The target is a copper(I)-binding protein from Rhodobacterales.

Target sequence: MKRRFAQGALILQLALWPLAALSQQATGDGDIIVEKLWARATTPGNKAAAVYLTIRNTGQNQIDLIGVRTDRASIETLHKTTTDAQGSVRMSALANLWIAPGESVTLEPGGLHVMLLDLDTPLIEGETLPLRLKFYDGDDLTVIVPILPSDTTGPQP

Starting minibinder sequence: QNPEDRLLSEEEKQELFNELVQRARKSGKFSEAQIEQIMQHLPFVMYKGATAREMREEFEKFTKSLQ

Folding the sequences together gives this model.
């Protein structure tokens, strides 16, 4: 009763699960959940990279993301790309990102992102990038960003 | 002096950034992921202050590397 299909199903689920889970891994600390993290591998000569992720505020208080740090870059900024109705693009730095109670903010291509400038070494597909998220009046949260192929359009289909 | 060699204002940098991105899109030579990489790369030269020559040269160098 206790051994046949449950054991086999768990093994098959574990084999399939790790592949999917690596692309969708979430990290949490208290009221903060960070998920759907990714960055593209850098192409030759490129010393800049964007990092994408989703931050969910599951708590009752506003969360204020005020910075991002990594040993891999000289400059780390929060950035926004906007595109108007005519297709004209602009980029601007943000001092912070407020996340209201119960809300999520998604960093994604064509919108909000972490910008890393002056990378010390290339981002290599299949490696990971540790990133420290800094919050106003809160502890830093370290997250692990999977580095995906340079032609990737998102963490999953 | 050459207008390509003076430092651009913030608005001028944004206008040239947009021009270069649209040029890349209209060329038909780059995937959407590559257009995003071009948009991510140009700030590398823009954040320190840039001339038009510097932005155009970095654009050409980087887009060549994508070919």
């Amino acid at each position: 009763m206790k051994r046949r299909f449950a054991q086999g199903a768990l093994i098959l689920q574990l084999a399939l699960w790790p592949l999917a889970a690596l692309s969708q891994q979430a990290t949490g600390d208290g009221d903060i959940i960070v998920e759907k993290l990714w960055a593209r591998a850098t192409t030759p000569g490129n010393k800049a990279a964007a990092v994408y992720l989703t931050i969910r505020n599951t708590g009752q208080n506003q969360i204020d993301l005020i910075g991002v740090r990594t040993d891999r870059a000289s400059i780390e900024t929060l950035h926004k790309t906007t595109t108007d109705a005519q297709g004209s693009v602009r980029m601007s730095a943000l001092a912070n990102l407020w996340i209201a109670p119960g809300e999520s903010v998604t960093l994604e291509p064509g919108g909000l992102h972490v910008m890393l400038l002056d990378l010390d070494t290339p981002l290599i597909e299949g490696e990971t990038l540790p990133l420290r998220l800094k919050f106003y009046d809160g502890d830093d949260l370290t997250v692990i960003v999977p580095i995906l192929p340079s032609d990737t359009t998102g963490p999953q289909p | 002096q050459n207008p390509e060699d003076r430092l651009l204002s913030e608005e001028e940098k944004q206008e040239l950034f947009n021009e270069l991105v649209q040029r890349a899109r209209k060329s038909g030579k780059f995937s959407e992921a590559q257009i995003e990489q071009i948009m991510q790369h140009l700030p590398f030269v823009m954040y320190k202050g840039a001339t038009a020559r510097e932005m155009r040269e970095e654009f050409e160098k980087f887009t060549k590397s994508l070919q």

All structures and effects on binding described here are computed predictions, not laboratory measurements.

Round 1 swaps Q to R at position 22 of the binder, which is predicted to bind more loosely than the starting design. In helix 1, Q22 hydrogen bonds to the backbone of the target's G87. With arginine there, the model cannot place the binder with confidence, so any fault in the longer, charged side chain remains a guess. The starting design stays the current lead.

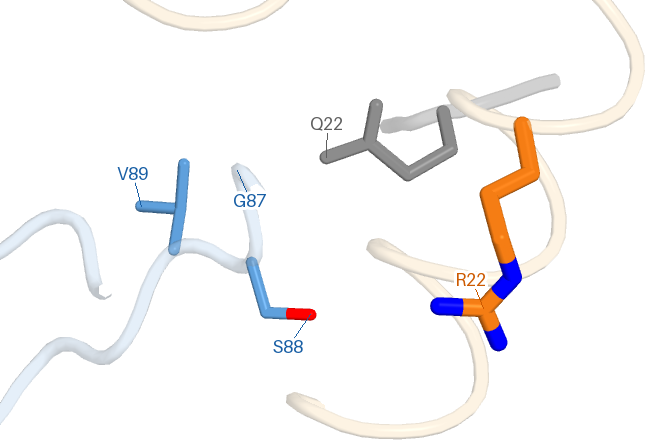
Q to R at position 22 near the target's G87, S88 and V89, with the old side chain in gray, the new one in orange and target residues in blue. These views use one predicted model apiece and draw its polar contacts as dashes; only those that persist from model to model count as bonds in the text.

Round 2 swaps F to M at position 17 and Q to F at position 37, and the pair is predicted to underperform the current lead by a wide margin. In helix 1, F17 rests against the target's V89 and M91, while Q37 in helix 2 hydrogen bonds to the backbone of the target's S150. Methionine gives up a flat ring, and phenylalanine cannot make that bond. No reliable binding pose emerges and neither swap can be singled out. Both are dropped.

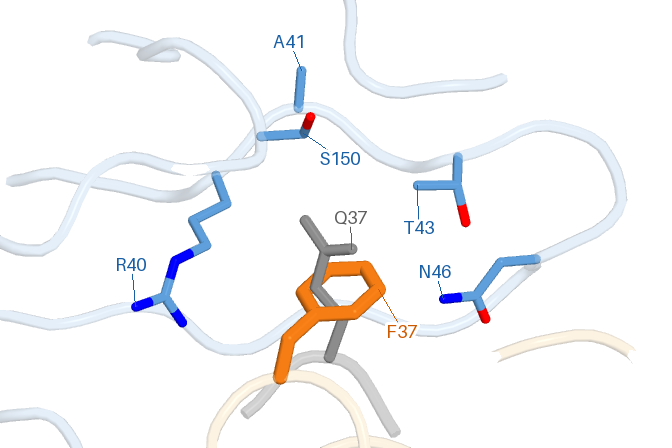
Q to F at position 37, with the target's R40, A41, T43, N46 and S150.

Round 3 swaps Q to N at position 37, which is expected to disfavor binding. Asparagine keeps the amide but is one carbon shorter, so it may fall short of the target's S150 backbone. The binder's placement is too uncertain to confirm this, and Q37 stays.

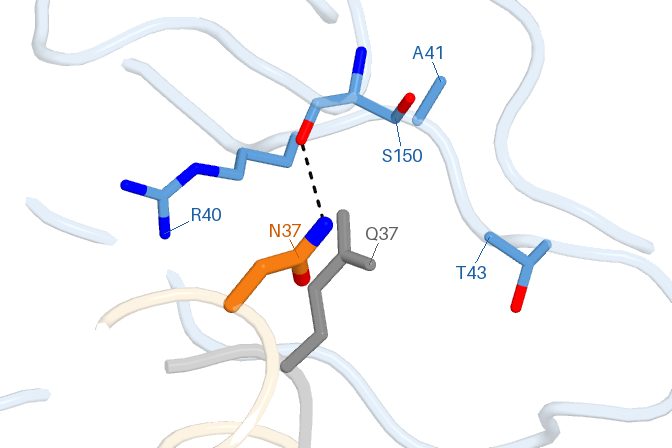
Q to N at position 37, with the target's R40, A41, T43 and S150.

Round 4 swaps E to D at position 36 and Q to E at position 40, and the modelled binder is likely far tighter than the current lead. Both sit in helix 2. D36 keeps the salt bridge and packing that E36 has with the target's R40, though it leaves the target's P109. The binder's E40 retains glutamine's contact with the target's A50 and hydrogen bond to Y52, and adds its own salt bridge to R40.

Flanking an arginine with acidic groups plausibly helps, although credit cannot be divided between the swaps. The gain comes even as the binder's Q37 loses its bond to the target's S150 and its L66 leaves the target's T43. Both swaps are carried forward.

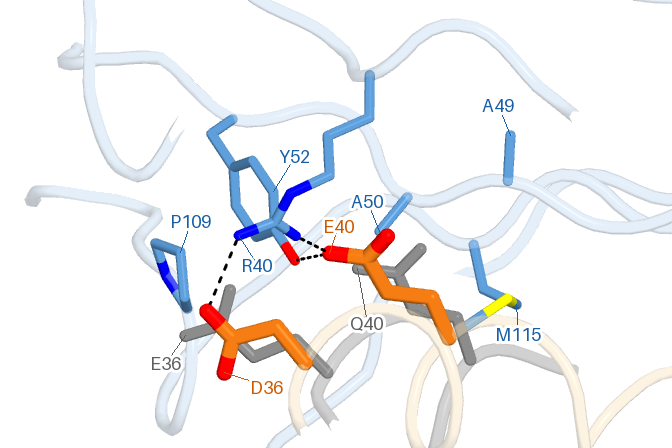
Q to E at position 40 and E to D at position 36, with the target's R40, A49, A50, Y52, P109 and M115.

Round 5 swaps V to L at position 21, which is predicted to underperform the current lead. Either side chain reaches from helix 1 to the target's V89, but the surroundings shift. The binder's M39 and L42 gain contact with the target's V89 and M91 respectively, while its F17 leaves M91 and its N18 loses a hydrogen bond to the target's S88. The larger leucine may nudge helix 1 out of its seat, and V21 is kept.

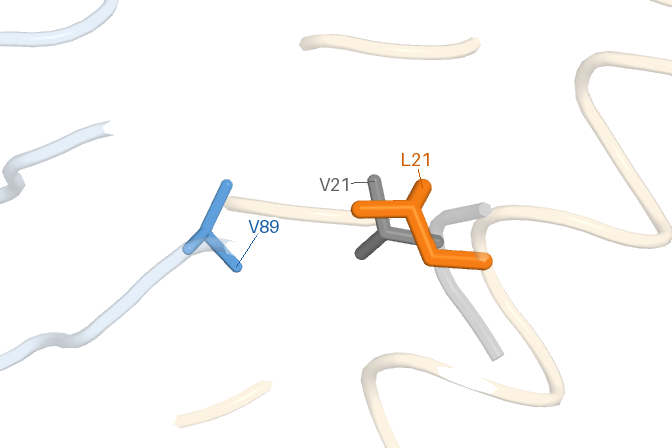
V to L at position 21, with the target's V89.

Round 6 swaps E to L at position 11 and Q to N at position 37, a pair expected to strongly disfavor binding. In helix 1, E11 forms a salt bridge with the target's R90, whereas leucine finds no lasting partner. Q37 now lies against the target's R40, but N37 only grazes R40 and S150. The lost charge pair is a plausible cost, yet N37 also fares poorly alone in round 3, so the blame may be shared. Neither swap is kept.

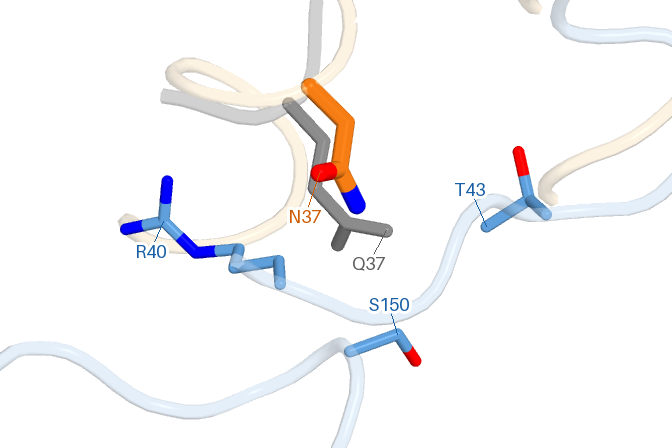
Q to N at position 37, with the target's R40, T43 and S150.

Round 7 swaps D to N at position 36, and predicted binding is about on par with the current lead. The salt bridge to the target's R40 gives way to hydrogen bonds with R40 and Y52, plus packing against R40 and P109. The binder's Q37 also regains its bond to the target's S150 backbone. A neutral polar group can apparently stand in for the charge here, but with no clear gain, D36 stays.

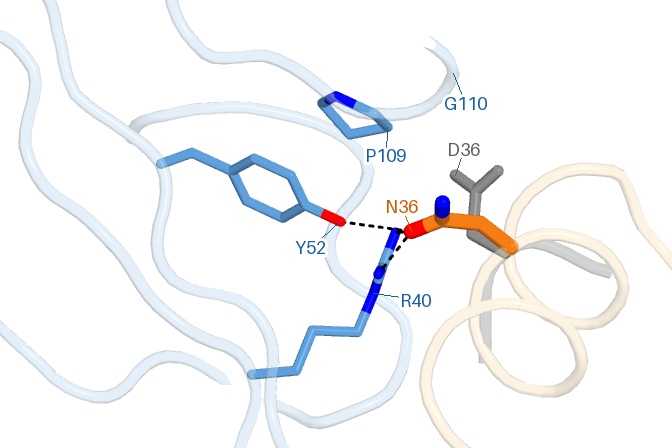
D to N at position 36, with the target's R40, Y52, P109 and G110.

Round 8 swaps L to P at position 7, which is predicted to outperform the current lead. The residue lies in a loop before helix 1 and has no persistent contact with the target in either form, so contacts do not explain the result. Proline restricts the backbone and might steady the loop, but that is conjecture. P7 joins the lead.

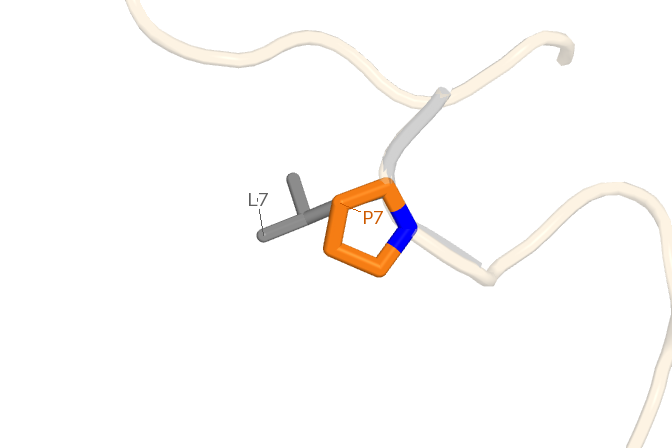
L to P at position 7, with no target residue near enough to be drawn.

Round 9 swaps P to F at position 43, which is expected to favor binding. From helix 2, P43 touches the target's M91 and M115. Phenylalanine keeps both and extends to H79 and L117, covering more of a largely hydrophobic strand surface. Removing a proline may also make the helix more regular.

Nearby, the binder's A33, M39 and E40 gain packing against the target's R40, M91 and A49 respectively. E40 loses its salt bridge to R40 and its bond to Y52, and the binder's H41 loses a hydrogen bond to the target's N46. The better packing seems to outweigh these polar losses, and F43 is carried forward.

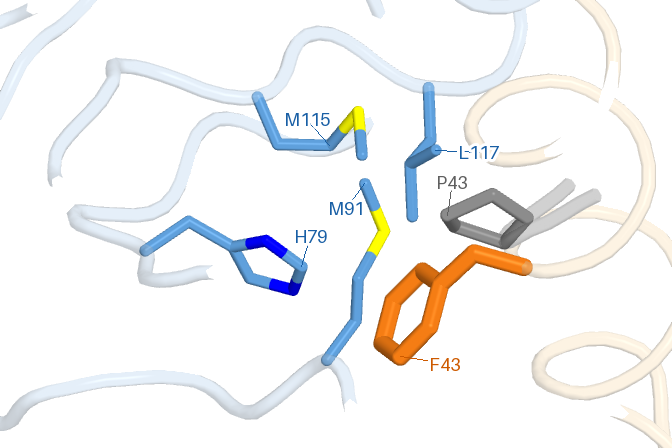
P to F at position 43, with the target's H79, M91, M115 and L117.

Round 10 swaps D to E at position 36 and E to R at position 40, and the modelled binder is likely far looser than the current lead. E36 still lies against the target's R40 and bonds to Y52, but the salt bridge is gone. The binder's new arginine keeps glutamate's contacts with the target's A49, A50 and M115, spreads to A48 and M91, and hydrogen bonds to H113. The binder's Q37 also picks up the target's T43 and N46.

More contacts need not mean a better interface. A positive charge near the target's own arginine may be costly, though the swaps are not tested separately. Both are dropped.

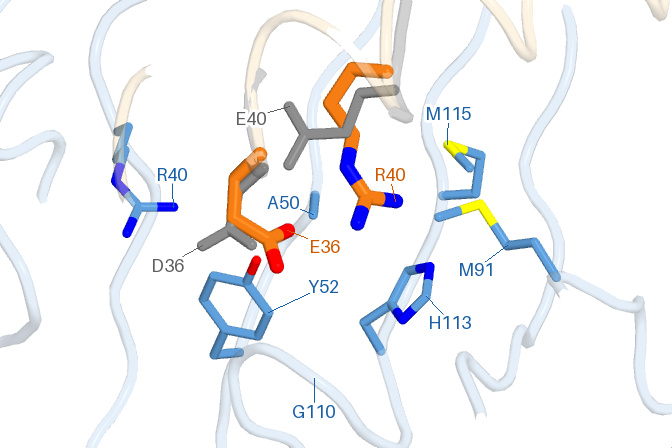
E to R at position 40 and D to E at position 36, with the target's R40, A50, Y52, M91, G110, H113 and M115.

Round 11 swaps F to M at position 44, which is predicted to roughly match the current lead. In helix 2, F44 lies against the target's K47, L117 and D118, and methionine trades D118 for A48. The binder's K48 gains a salt bridge to D118, and its H41 bonds to the target's N46 again. A flexible hydrophobic chain seems to serve about as well as a ring, and F44 stays.

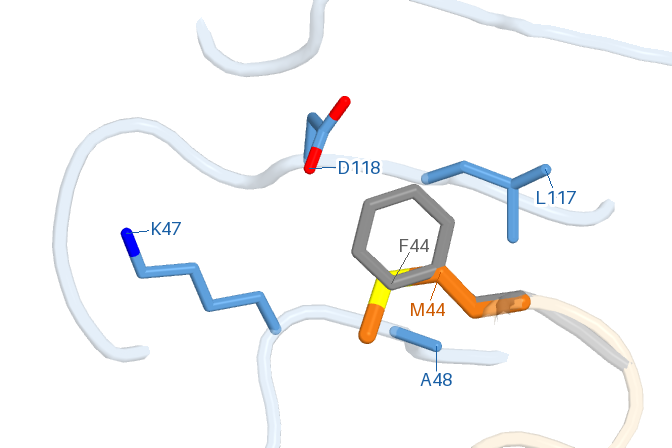
F to M at position 44, with the target's K47, A48, L117 and D118.

Round 12 swaps F to L at position 17 and Q to E at position 37, with a roughly neutral expected influence on binding. F17 covers the target's V89, R90 and M91, while the smaller leucine reaches only M91. Q37 by now merely brushes the target, whereas E37 hydrogen bonds to the target's N46 and to both the side chain and backbone of T43. A loss and a gain may be cancelling, or both may be minor. The lead is unchanged.

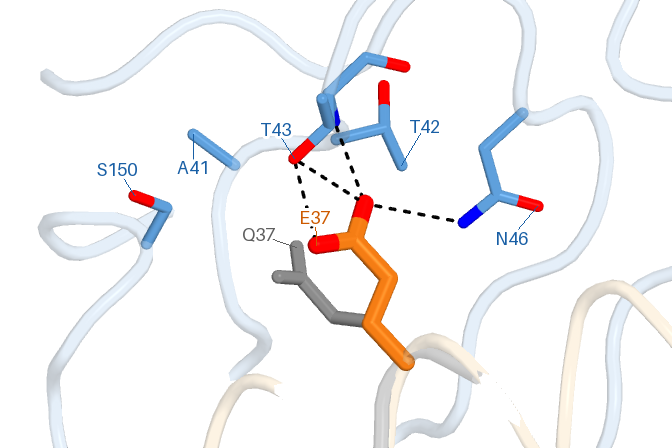
Q to E at position 37, with the target's A41, T42, T43, N46 and S150.

Round 13 swaps F to R at position 17, and predicted binding is looser than that of the current lead. Where the ring spans the target's V89, R90 and M91, arginine hardly reaches M91. The binder's V21 and M39 also lose their hold on V89 and M91 respectively. A positive charge probably suits neither this greasy patch nor the adjacent R90, so F17 is kept.

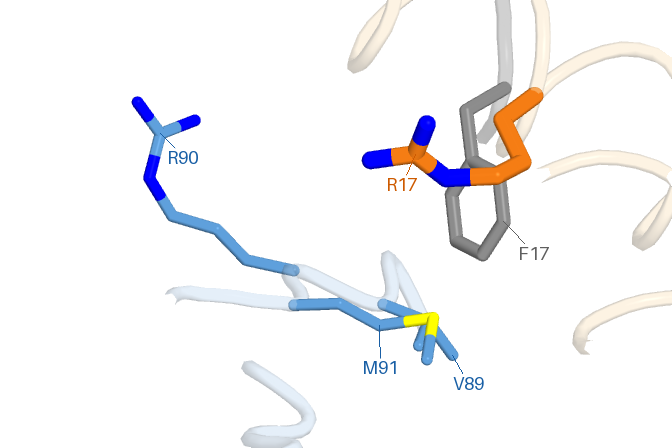
F to R at position 17, with the target's V89, R90 and M91.

Round 14 swaps Y to F at position 47, which is predicted to perform about as well as the current lead. Both rings sit in helix 2 against the target's I75 and L117, suggesting that the hydroxyl adds little. Y47 stays.

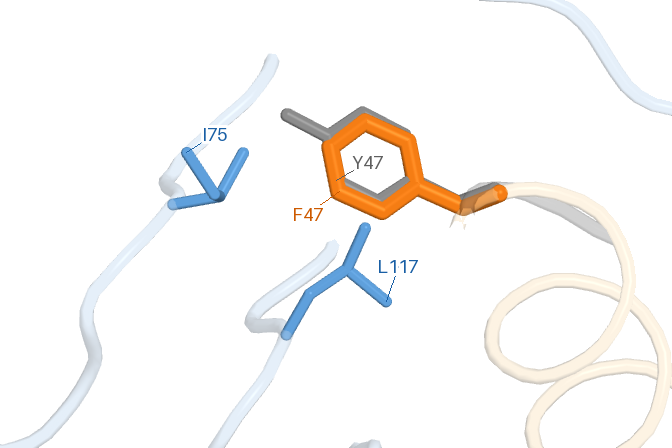
Y to F at position 47, with the target's I75 and L117.

Round 15 swaps N to D at position 18, with little expected effect on binding. In helix 1, aspartate preserves asparagine's hydrogen bonds to the target's S88 and the V89 backbone, losing only the packing against V89. Those bonds probably matter more than the charge, and N18 stays.

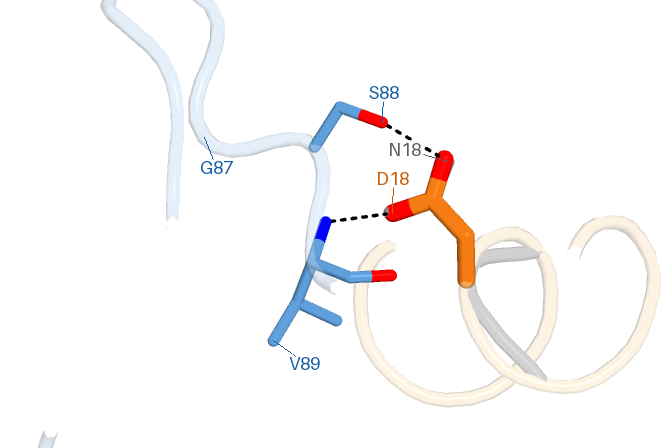
N to D at position 18, with the target's G87, S88 and V89.

Round 16 swaps Y to W at position 47, and the modelled binder is likely on par with the current lead. Tryptophan keeps the target's I75 and L117 and reaches D118, while the binder's F44 gains the target's A48. The smaller rings may already cover the useful surface, and Y47 is retained.

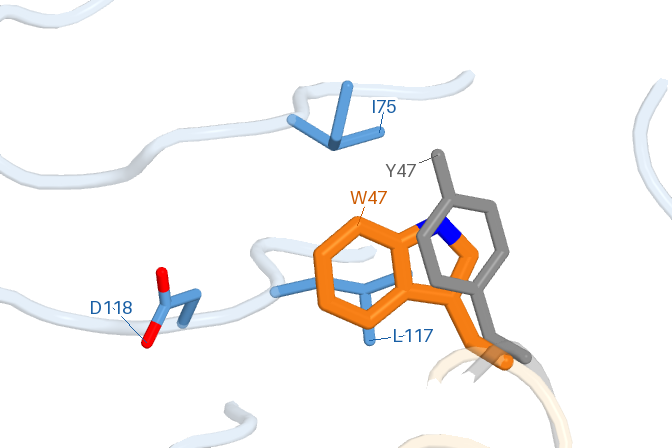
Y to W at position 47, with the target's I75, L117 and D118.

The best design overall is the lead from round 9, carrying L to P at position 7, E to D at position 36, Q to E at position 40 and P to F at position 43. It has a confidently modelled interface and is predicted to bind far better than the starting design.

Final sequence: QNPEDRPLSEEEKQELFNELVQRARKSGKFSEAQIDQIMEHLFFVMYKGATAREMREEFEKFTKSLQ

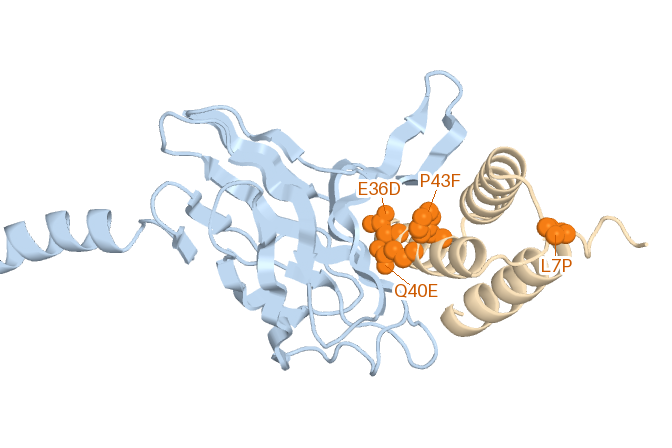
The whole final complex, with the target in pale blue, the binder in pale orange and the side chains that differ from the start as orange spheres.

Against this target, the predictions favor hydrophobic cover of the strands, edged by polar contacts. In helix 2, they favor phenylalanine at binder position 43 over the target's H79, M91, M115 and L117. Position 44 accepts phenylalanine or methionine, and position 47 accepts phenylalanine, tyrosine or tryptophan. Near the target's R40, they favor aspartate or asparagine at binder position 36, in combination with glutamate at binder position 40.

In helix 1, the predictions favor a hydrophobic side chain at position 17 and a compact valine at 21, both facing the target's V89 region. They also support keeping E11 opposite the target's R90, asparagine or aspartate at 18 for the target's S88 and V89, and Q22 for the target's G87 backbone. Proline at loop position 7 helps for reasons the contacts do not reveal. The swaps to avoid are arginine at 17 or 22, leucine at 21 and asparagine at 37. Arginine at 40, leucine at 11, methionine at 17 and phenylalanine at 37 also call for caution, though each is seen only as part of an unfavorable pair.